The target was a DUF3791 domain-containing protein from Prevotellaceae.

Target sequence: MSKQVMDRIEYLVLLVAEFAAHNRVSEAKAYRYLNQYGALALCDKHYNVMHTLSVEENIQTLREYCQRRGGNL

Starting nanobody, numbered sequentially along the chain: QVQLQESGGGLVQAGGSLKLSCTASGLSIEYFGMGWFRQIARKKREFVASISSKDGRTNYLDSVKGRFIISRDDAKNTLYLQMNSLKPEDTAVYYCAAADIPFALTDEEDYDYWGQGTQVTVSS

Predicted structure:
Amino acid sequence: MSKQVMDRIEYLVLLVAEFAAHNRVSEAKAYRYLNQYGALALCDKHYNVMHTLSVEENIQTLREYCQRRGGNL
Amino acid sequence: QVQLQESGGGLVQAGGSLKLSCTASGLSIEYFGMGWFRQIARKKREFVASISSKDGRTNYLDSVKGRFIISRDDAKNTLYLQMNSLKPEDTAVYYCAAADIPFALTDEEDYDYWGQGTQVTVSS
């Protein structure tokens, strides 16, 4: 597994964990929720920008993205 | 259906000014990072300017910095590019673009929606 792929995976794991903490849900629920609304694909597509931003900015972006697509969190 | 429609292009003398507009339908730009790109004939499309949705951060191509001003009016769902001190090398088709994240992006591949372009021609 390349370093680039490992760095992306680690970053996605971090964002899922932080999203779960911010919304007071389990990491499994956060993963399913973010995946359902396309937010994991969004993070992968925009990794090069998003990993340079604060966790707080990224969590707010994911929340707003999911909410506009019908999400409750 | 998302559509971005550019307007305001035309023919202008070197040293002149022109203001481009891009009106969006099917999305509210207030949630999107927005940008302008240009394509000079037979060349690769190049980044010109971008603006974030929330904090107003901007990026500019070095050769236009200080001459071009990107701005947005979220109430009118419209993106602008004020182009001053125009030079013949600014002649291109200018494209409006929108990304699903609220950041000022510089890479063409980060943009999800594109307009059809408006021609700007700067005569010497």
């Amino acid at each position: 597994m390349s370093k680039q792929v490992m760095d992306r995976i680690e970053y996605l794991v971090l964002l899922v964990a932080e999203f779960a903490a911010h919304n007071r849900v389990s990491e499994a629920k956060a993963y399913r929720y973010l995946n359902q609304y396309g937010a994991l694909a969004l993070c992968d597509k925009h990794y090069n920008v998003m990993h340079t931003l604060s966790v707080e900015e990224n969590i707010q972006t994911l929340r707003e993205y999911c909410q506009r697509r019908g999400g409750n969190l | 259906q998302v559509q971005l429609q550019e307007s305001g292009g035309g023919l202008v003398q070197a040293g002149g000014s022109l203001k481009l507009s891009c009106t969006a339908s099917g999305l509210s730009i207030e949630y999107f990072g927005m940008g302008w790109f240009r394509q000079i004939a037979r060349k690769k499309r190049e980044f010109v300017a971008s603006i974030s949705s929330k904090d107003g951060r901007t990026n500019y191509l070095d050769s236009v910095k200080g001459r071009f001003i990107i701005s947005r009016d979220d109430a009118k769902n419209t993106l602008y590019l004020q182009m001053n001190s125009l030079k013949p090398e600014d002649t291109a088709v200018y494209y409006c673009a929108a990304a699903d994240i609220p950041f000022a992006l510089t890479d063409e591949e980060d943009y999800d929606y594109w307009g059809q372009g408006t021609q700007v021609t700067v005569s010497s």

All structures and effects on binding described here came from computer prediction, not from laboratory measurement.

The first variant carried Asp112Asn in the nanobody's CDR3 loop, where the aspartate formed a salt bridge with the target's Lys45. The replacement was predicted to be deleterious. Asparagine kept no stable contact with the target, and packing shifted elsewhere along the interface. Since the two side chains are nearly the same size, the missing negative charge was the likely cause.

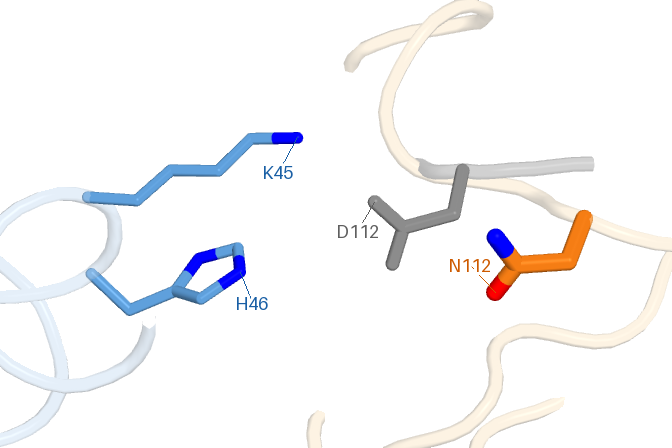
Asp112Asn near the target's Lys45 and His46, with the old side chain in gray, the new one in orange and target residues in blue. In every panel, a dashed line is a polar contact in that particular model; the text goes by what most predictions agree on, which may be fewer bonds.

Phe32His changed a CDR1 residue that only grazed the target's Arg68. The prediction was that it would be beneficial, and this variant became the parent sequence. Histidine made just as little contact, so the direct interactions did not explain the gain. Elsewhere, the nanobody's Asp100 gave up a salt bridge with the target's Arg69 and gained a backbone hydrogen bond to Arg68.

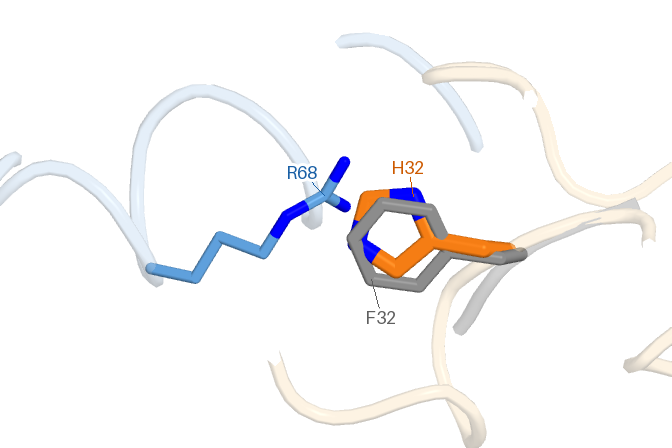
Phe32His beside the target's Arg68.

Asp100His replaced that CDR3 aspartate, which lay against the target's Tyr65 as well as bonding to Arg68. This was predicted to be harmful. Histidine still rested on Tyr65, but the backbone hydrogen bond disappeared. With two target arginines nearby, a negative side chain may have helped hold the loop in position.

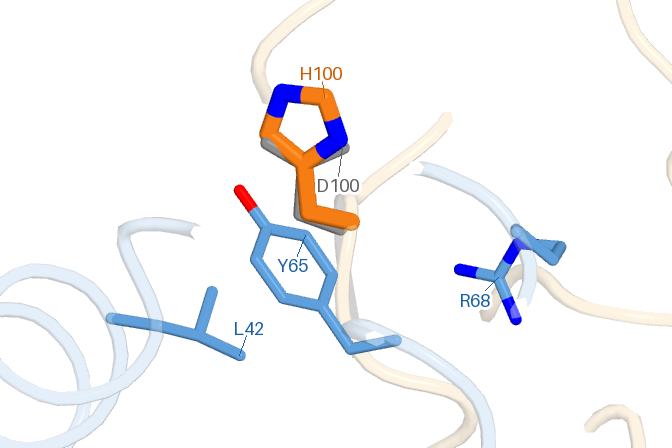
Asp100His with the target's Leu42, Tyr65 and Arg68.

One position along, Ile101Val shortened a side chain that packed against the target's Leu42, His46 and Val49. The variant was predicted to be deleterious. Valine reached the first two but not Val49, and the nanobody's Asp100 and Asp112 lost their hydrogen bonds to the target's Arg68 and His46, respectively. One carbon fewer probably left this largely hydrophobic patch underfilled.

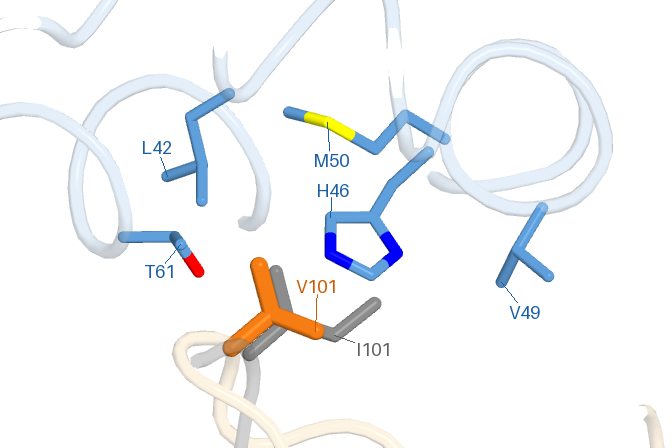
Ile101Val among the target's Leu42, His46, Val49, Met50 and Thr61.

Asp100Asn put an amide in place of the carboxylate that sat by the target's Tyr65 and Arg68. A harmful effect was predicted. Like histidine, asparagine retained the Tyr65 contact and lost the backbone hydrogen bond to Arg68. Because it closely matches aspartate in shape, the result strengthened the case that charge mattered here.

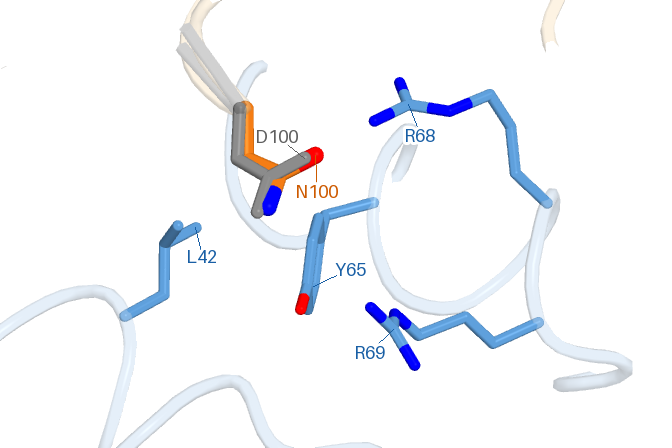
Asp100Asn with the target's Leu42, Tyr65, Arg68 and Arg69.

Asp112Asn was then tried in the parent sequence containing His32, where the aspartate had both a salt bridge to the target's Lys45 and a hydrogen bond to its His46. The replacement was predicted to be deleterious in this setting too. Asparagine managed a hydrogen bond to Lys45 but none to His46. A neutral partner was apparently a poor substitute for a charged one opposite the lysine.

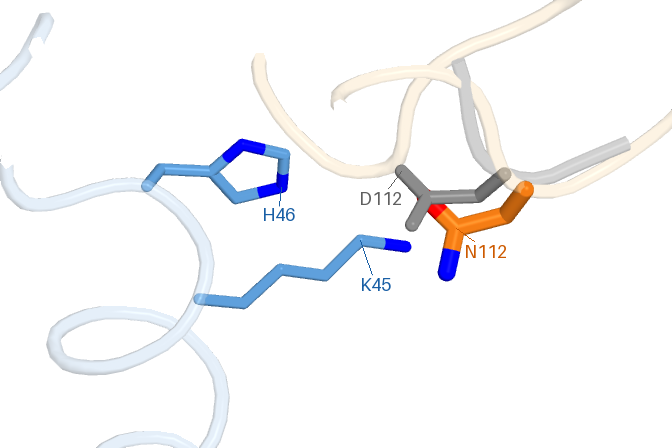
Asp112Asn facing the target's Lys45 and His46.

In CDR1, Tyr31Phe removed the hydroxyl from a ring that leaned on the target's Arg68. It was predicted to be neutral, and the parent sequence was kept. Phenylalanine packed against the same arginine, suggesting that the ring supplied the contact and the hydroxyl added little.

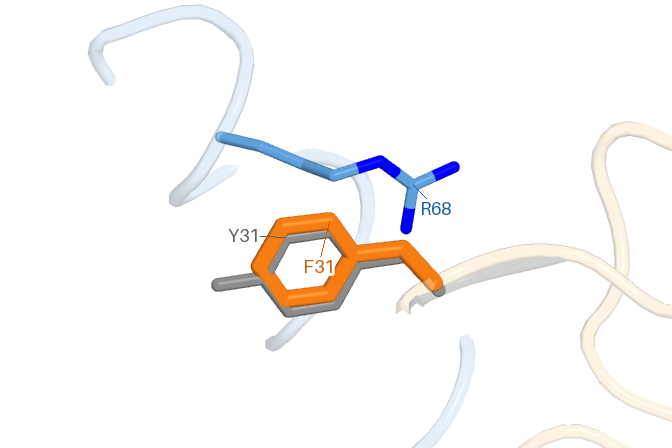
Tyr31Phe against the target's Arg68.

The next variant combined Lys54Arg in CDR2 with Leu105Phe in CDR3. The lysine had formed a salt bridge with the target's Glu64, while the leucine had touched its Val49. Together the replacements were predicted to be neutral, leaving the parent sequence unchanged. Arginine formed salt bridges with both Glu57 and Glu64, hydrogen-bonded to Thr61 and packed against Glu57 and Gln60. Phenylalanine touched His46 in addition to Val49. The extra contacts brought no net gain, and this variant alone could not separate the two effects.

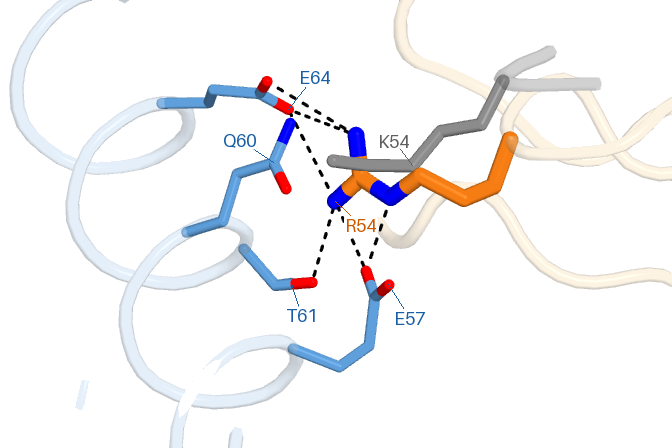
Lys54Arg with the target's Glu57, Gln60, Thr61 and Glu64.

Leu105Phe was next made alone, again replacing the leucine that rested on the target's Val49. By itself it was predicted to be harmful. The ring contacted both His46 and Val49, so lost contacts did not account for the result. A bulky, rigid side chain may simply have fitted this spot less comfortably than leucine.

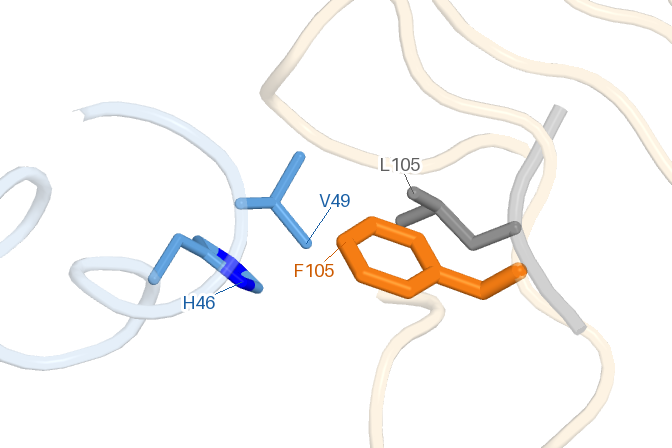
Leu105Phe beside the target's His46 and Val49.

Lys54Arg was also tested alone, exchanging the lysine that paired with the target's Glu64. This replacement was predicted to be helpful and was carried into the parent sequence. Arginine bridged to both Glu57 and Glu64, packed against Gln60 and hydrogen-bonded to Thr61. Its broad guanidinium group can serve several partners at once, which probably suited this acidic stretch of target helix. In the earlier pair, Leu105Phe had likely cancelled the benefit.

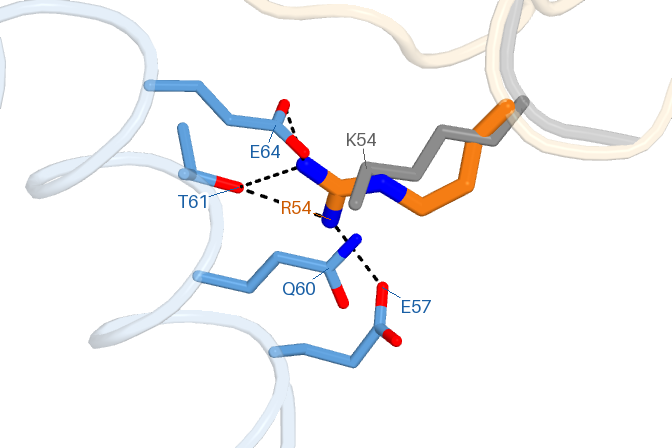
Lys54Arg opposite the target's Glu57, Gln60, Thr61 and Glu64.

Tyr31Phe and Ile101Val were then combined. The tyrosine had packed against the target's Arg68, and the isoleucine against its Leu42, His46 and Val49. The combination was predicted to be deleterious. Phenylalanine preserved the Arg68 contact, whereas valine again fell short of Val49. Judging from the earlier single replacements, valine was the more likely source of the loss.

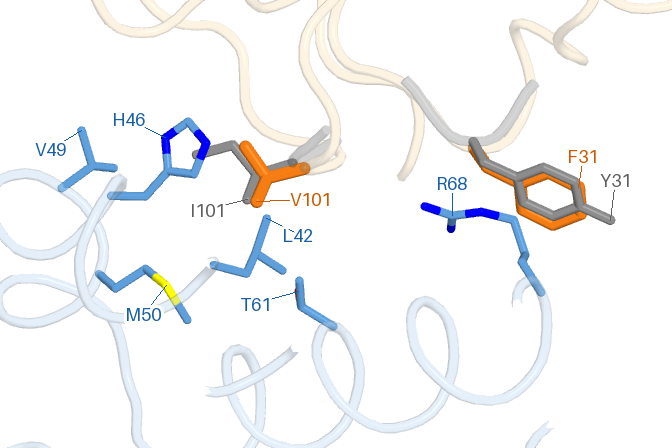
Tyr31Phe and Ile101Val with the target's Leu42, His46, Val49, Met50, Thr61 and Arg68.

Ile101Thr placed a smaller, polar side chain where isoleucine met the target's Leu42, His46 and Val49. It was predicted to be strongly deleterious. Threonine kept the same two contacts as valine and likewise missed Val49, while the nanobody's Asp100 lost its backbone hydrogen bond to the target's Arg68. Threonine and valine have similar shapes, so the steeper drop plausibly reflected the cost of putting a hydroxyl against a greasy surface.

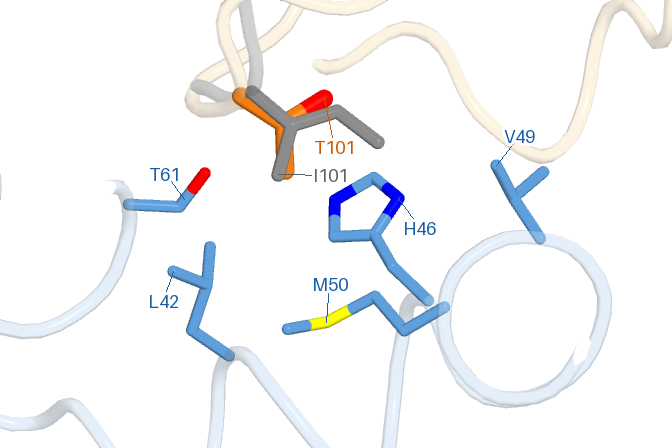
Ile101Thr among the target's Leu42, His46, Val49, Met50 and Thr61.

Ile101Phe offered the same target patch of Leu42, His46 and Val49 a larger, aromatic side chain. The predicted effect was very harmful. The ring touched His46, Val49, Met50 and Thr61 but lost Leu42, and the hydrogen bonds from the nanobody's Asp100 and Asp112 to the target's Arg68 and His46 vanished. The extra bulk may have displaced the loop. Taken with valine and threonine, this suggested a site selective for size and shape as well as hydrophobicity.

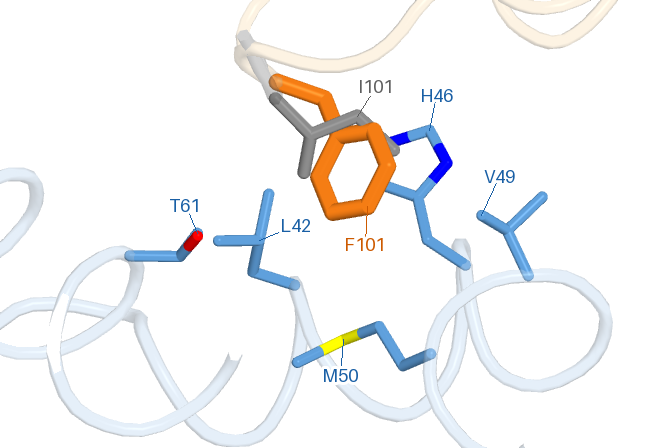
Ile101Phe with the target's Leu42, His46, Val49, Met50 and Thr61.

Asp100Trp and Ile101Ser altered two neighbors at once, removing the aspartate that engaged the target's Tyr65 and Arg68 and the isoleucine that covered its Leu42, His46 and Val49. This pair was predicted to be severely deleterious. The variant could not be placed on the target with confidence, so no new contacts could be assigned. Losing the charge and the hydrophobic anchor together was a plausible cause, though neither replacement was tested alone.

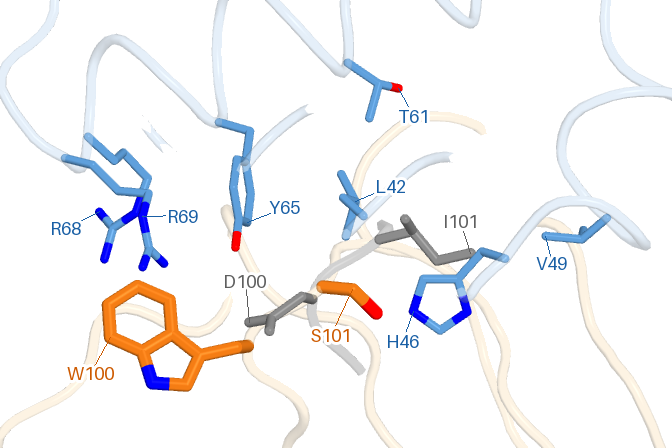
Asp100Trp and Ile101Ser with the target's Leu42, His46, Val49, Thr61, Tyr65, Arg68 and Arg69.

Back in CDR2, Arg54Gly removed the side chain that contacted the target's Glu57, Gln60, Thr61 and Glu64. The change was predicted to be highly harmful. Glycine made no lasting contact, and the backbone hydrogen bond between the nanobody's Asp100 and the target's Arg68 was lost too. The arginine's polar network appeared to be a major support for the interface, although glycine may also have loosened the loop.

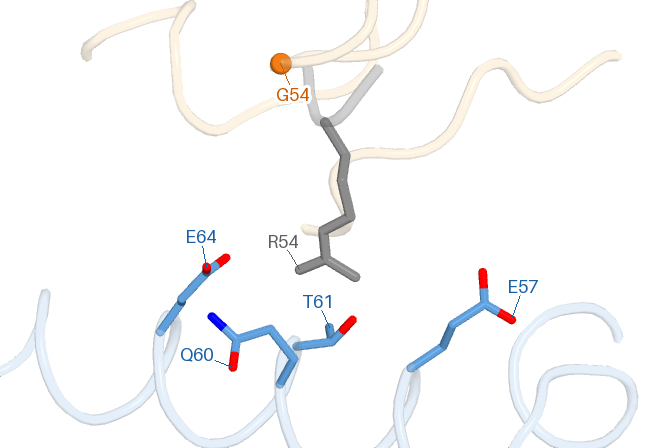
Arg54Gly near the target's Glu57, Gln60, Thr61 and Glu64.

Another variant paired Ala99Thr with Asp110Leu in CDR3. The alanine had no consistent contact with the target, and the aspartate only brushed its His46 and Val49. The pair was predicted to be beneficial, and both replacements joined the parent sequence. Threonine lightly touched His46, while leucine packed against Lys45 and His46. Other contacts shifted, with the nanobody's Tyr31 moving from the target's Arg68 to Glu64 and Asp112 losing its hydrogen bond to the target's His46. Leucine may have made better use of the lysine's hydrocarbon stem and the histidine ring, but the gain could not be assigned to either replacement individually.

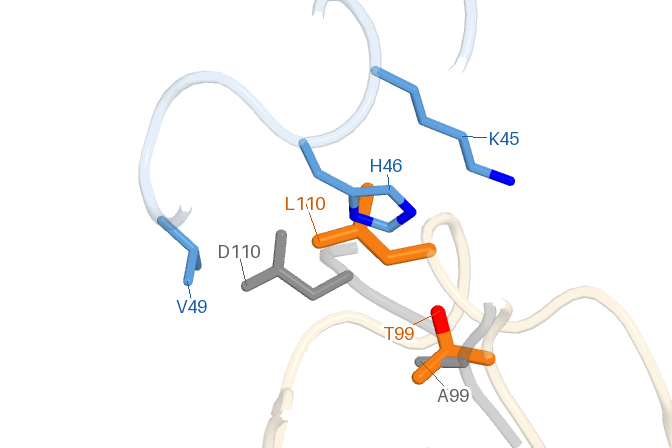
Ala99Thr and Asp110Leu beside the target's Lys45, His46 and Val49.

Arg54Leu substituted a hydrophobic side chain for the arginine that bridged the target's Glu57 and Glu64 and also contacted its Gln60 and Thr61. A strongly deleterious effect was predicted. No reliable bound arrangement emerged for this variant. Leucine can form neither salt bridges nor side-chain hydrogen bonds, so this result and the glycine result both pointed to a need for positive charge rather than bulk alone.

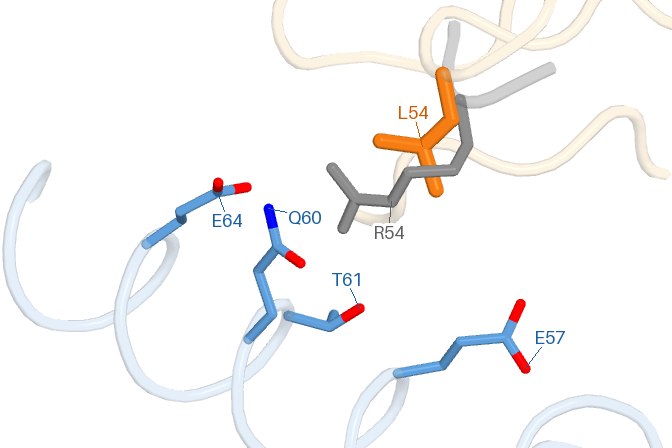
Arg54Leu with the target's Glu57, Gln60, Thr61 and Glu64.

The best design therefore carried Phe32His, Lys54Arg, Ala99Thr and Asp110Leu. It was predicted to be a large improvement on the starting nanobody, and its interface was modelled with confidence.

Final sequence: QVQLQESGGGLVQAGGSLKLSCTASGLSIEYHGMGWFRQIARKKREFVASISSRDGRTNYLDSVKGRFIISRDDAKNTLYLQMNSLKPEDTAVYYCAATDIPFALTDEELYDYWGQGTQVTVSS

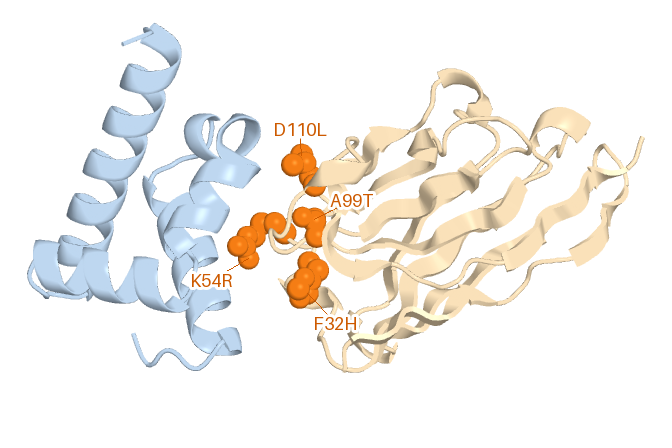
The final complex, with the target in pale blue, the nanobody in pale orange and the side chains that differ from the start as orange spheres.

For this largely helical target surface, the predictions favored a close-fitting hydrophobic center supported by complementary charges. Nanobody position 101 was best served by isoleucine, which in the final model packed against the target's Leu42, His46, Met50 and Thr61. Beside it, the unvaried Pro102 rested on the target's Thr61, and Phe103 on its Val49, Leu53 and Glu57. The preferred charged residues were arginine at 54 for the target's Glu57 and Glu64, aspartate at 100 for its Arg68, and aspartate at 112 for its Lys45. Histidine at 32 helped for reasons that remained unclear, threonine at 99 and leucine at 110 were favored as a pair, and position 31 accepted tyrosine or phenylalanine.

The predictions argued against removing the charge at 54, 100 or 112, against smaller, polar or aromatic side chains at 101, and against enlarging Leu105 to phenylalanine. Touching more of the target was not enough unless the side chain also suited the site in shape and chemistry.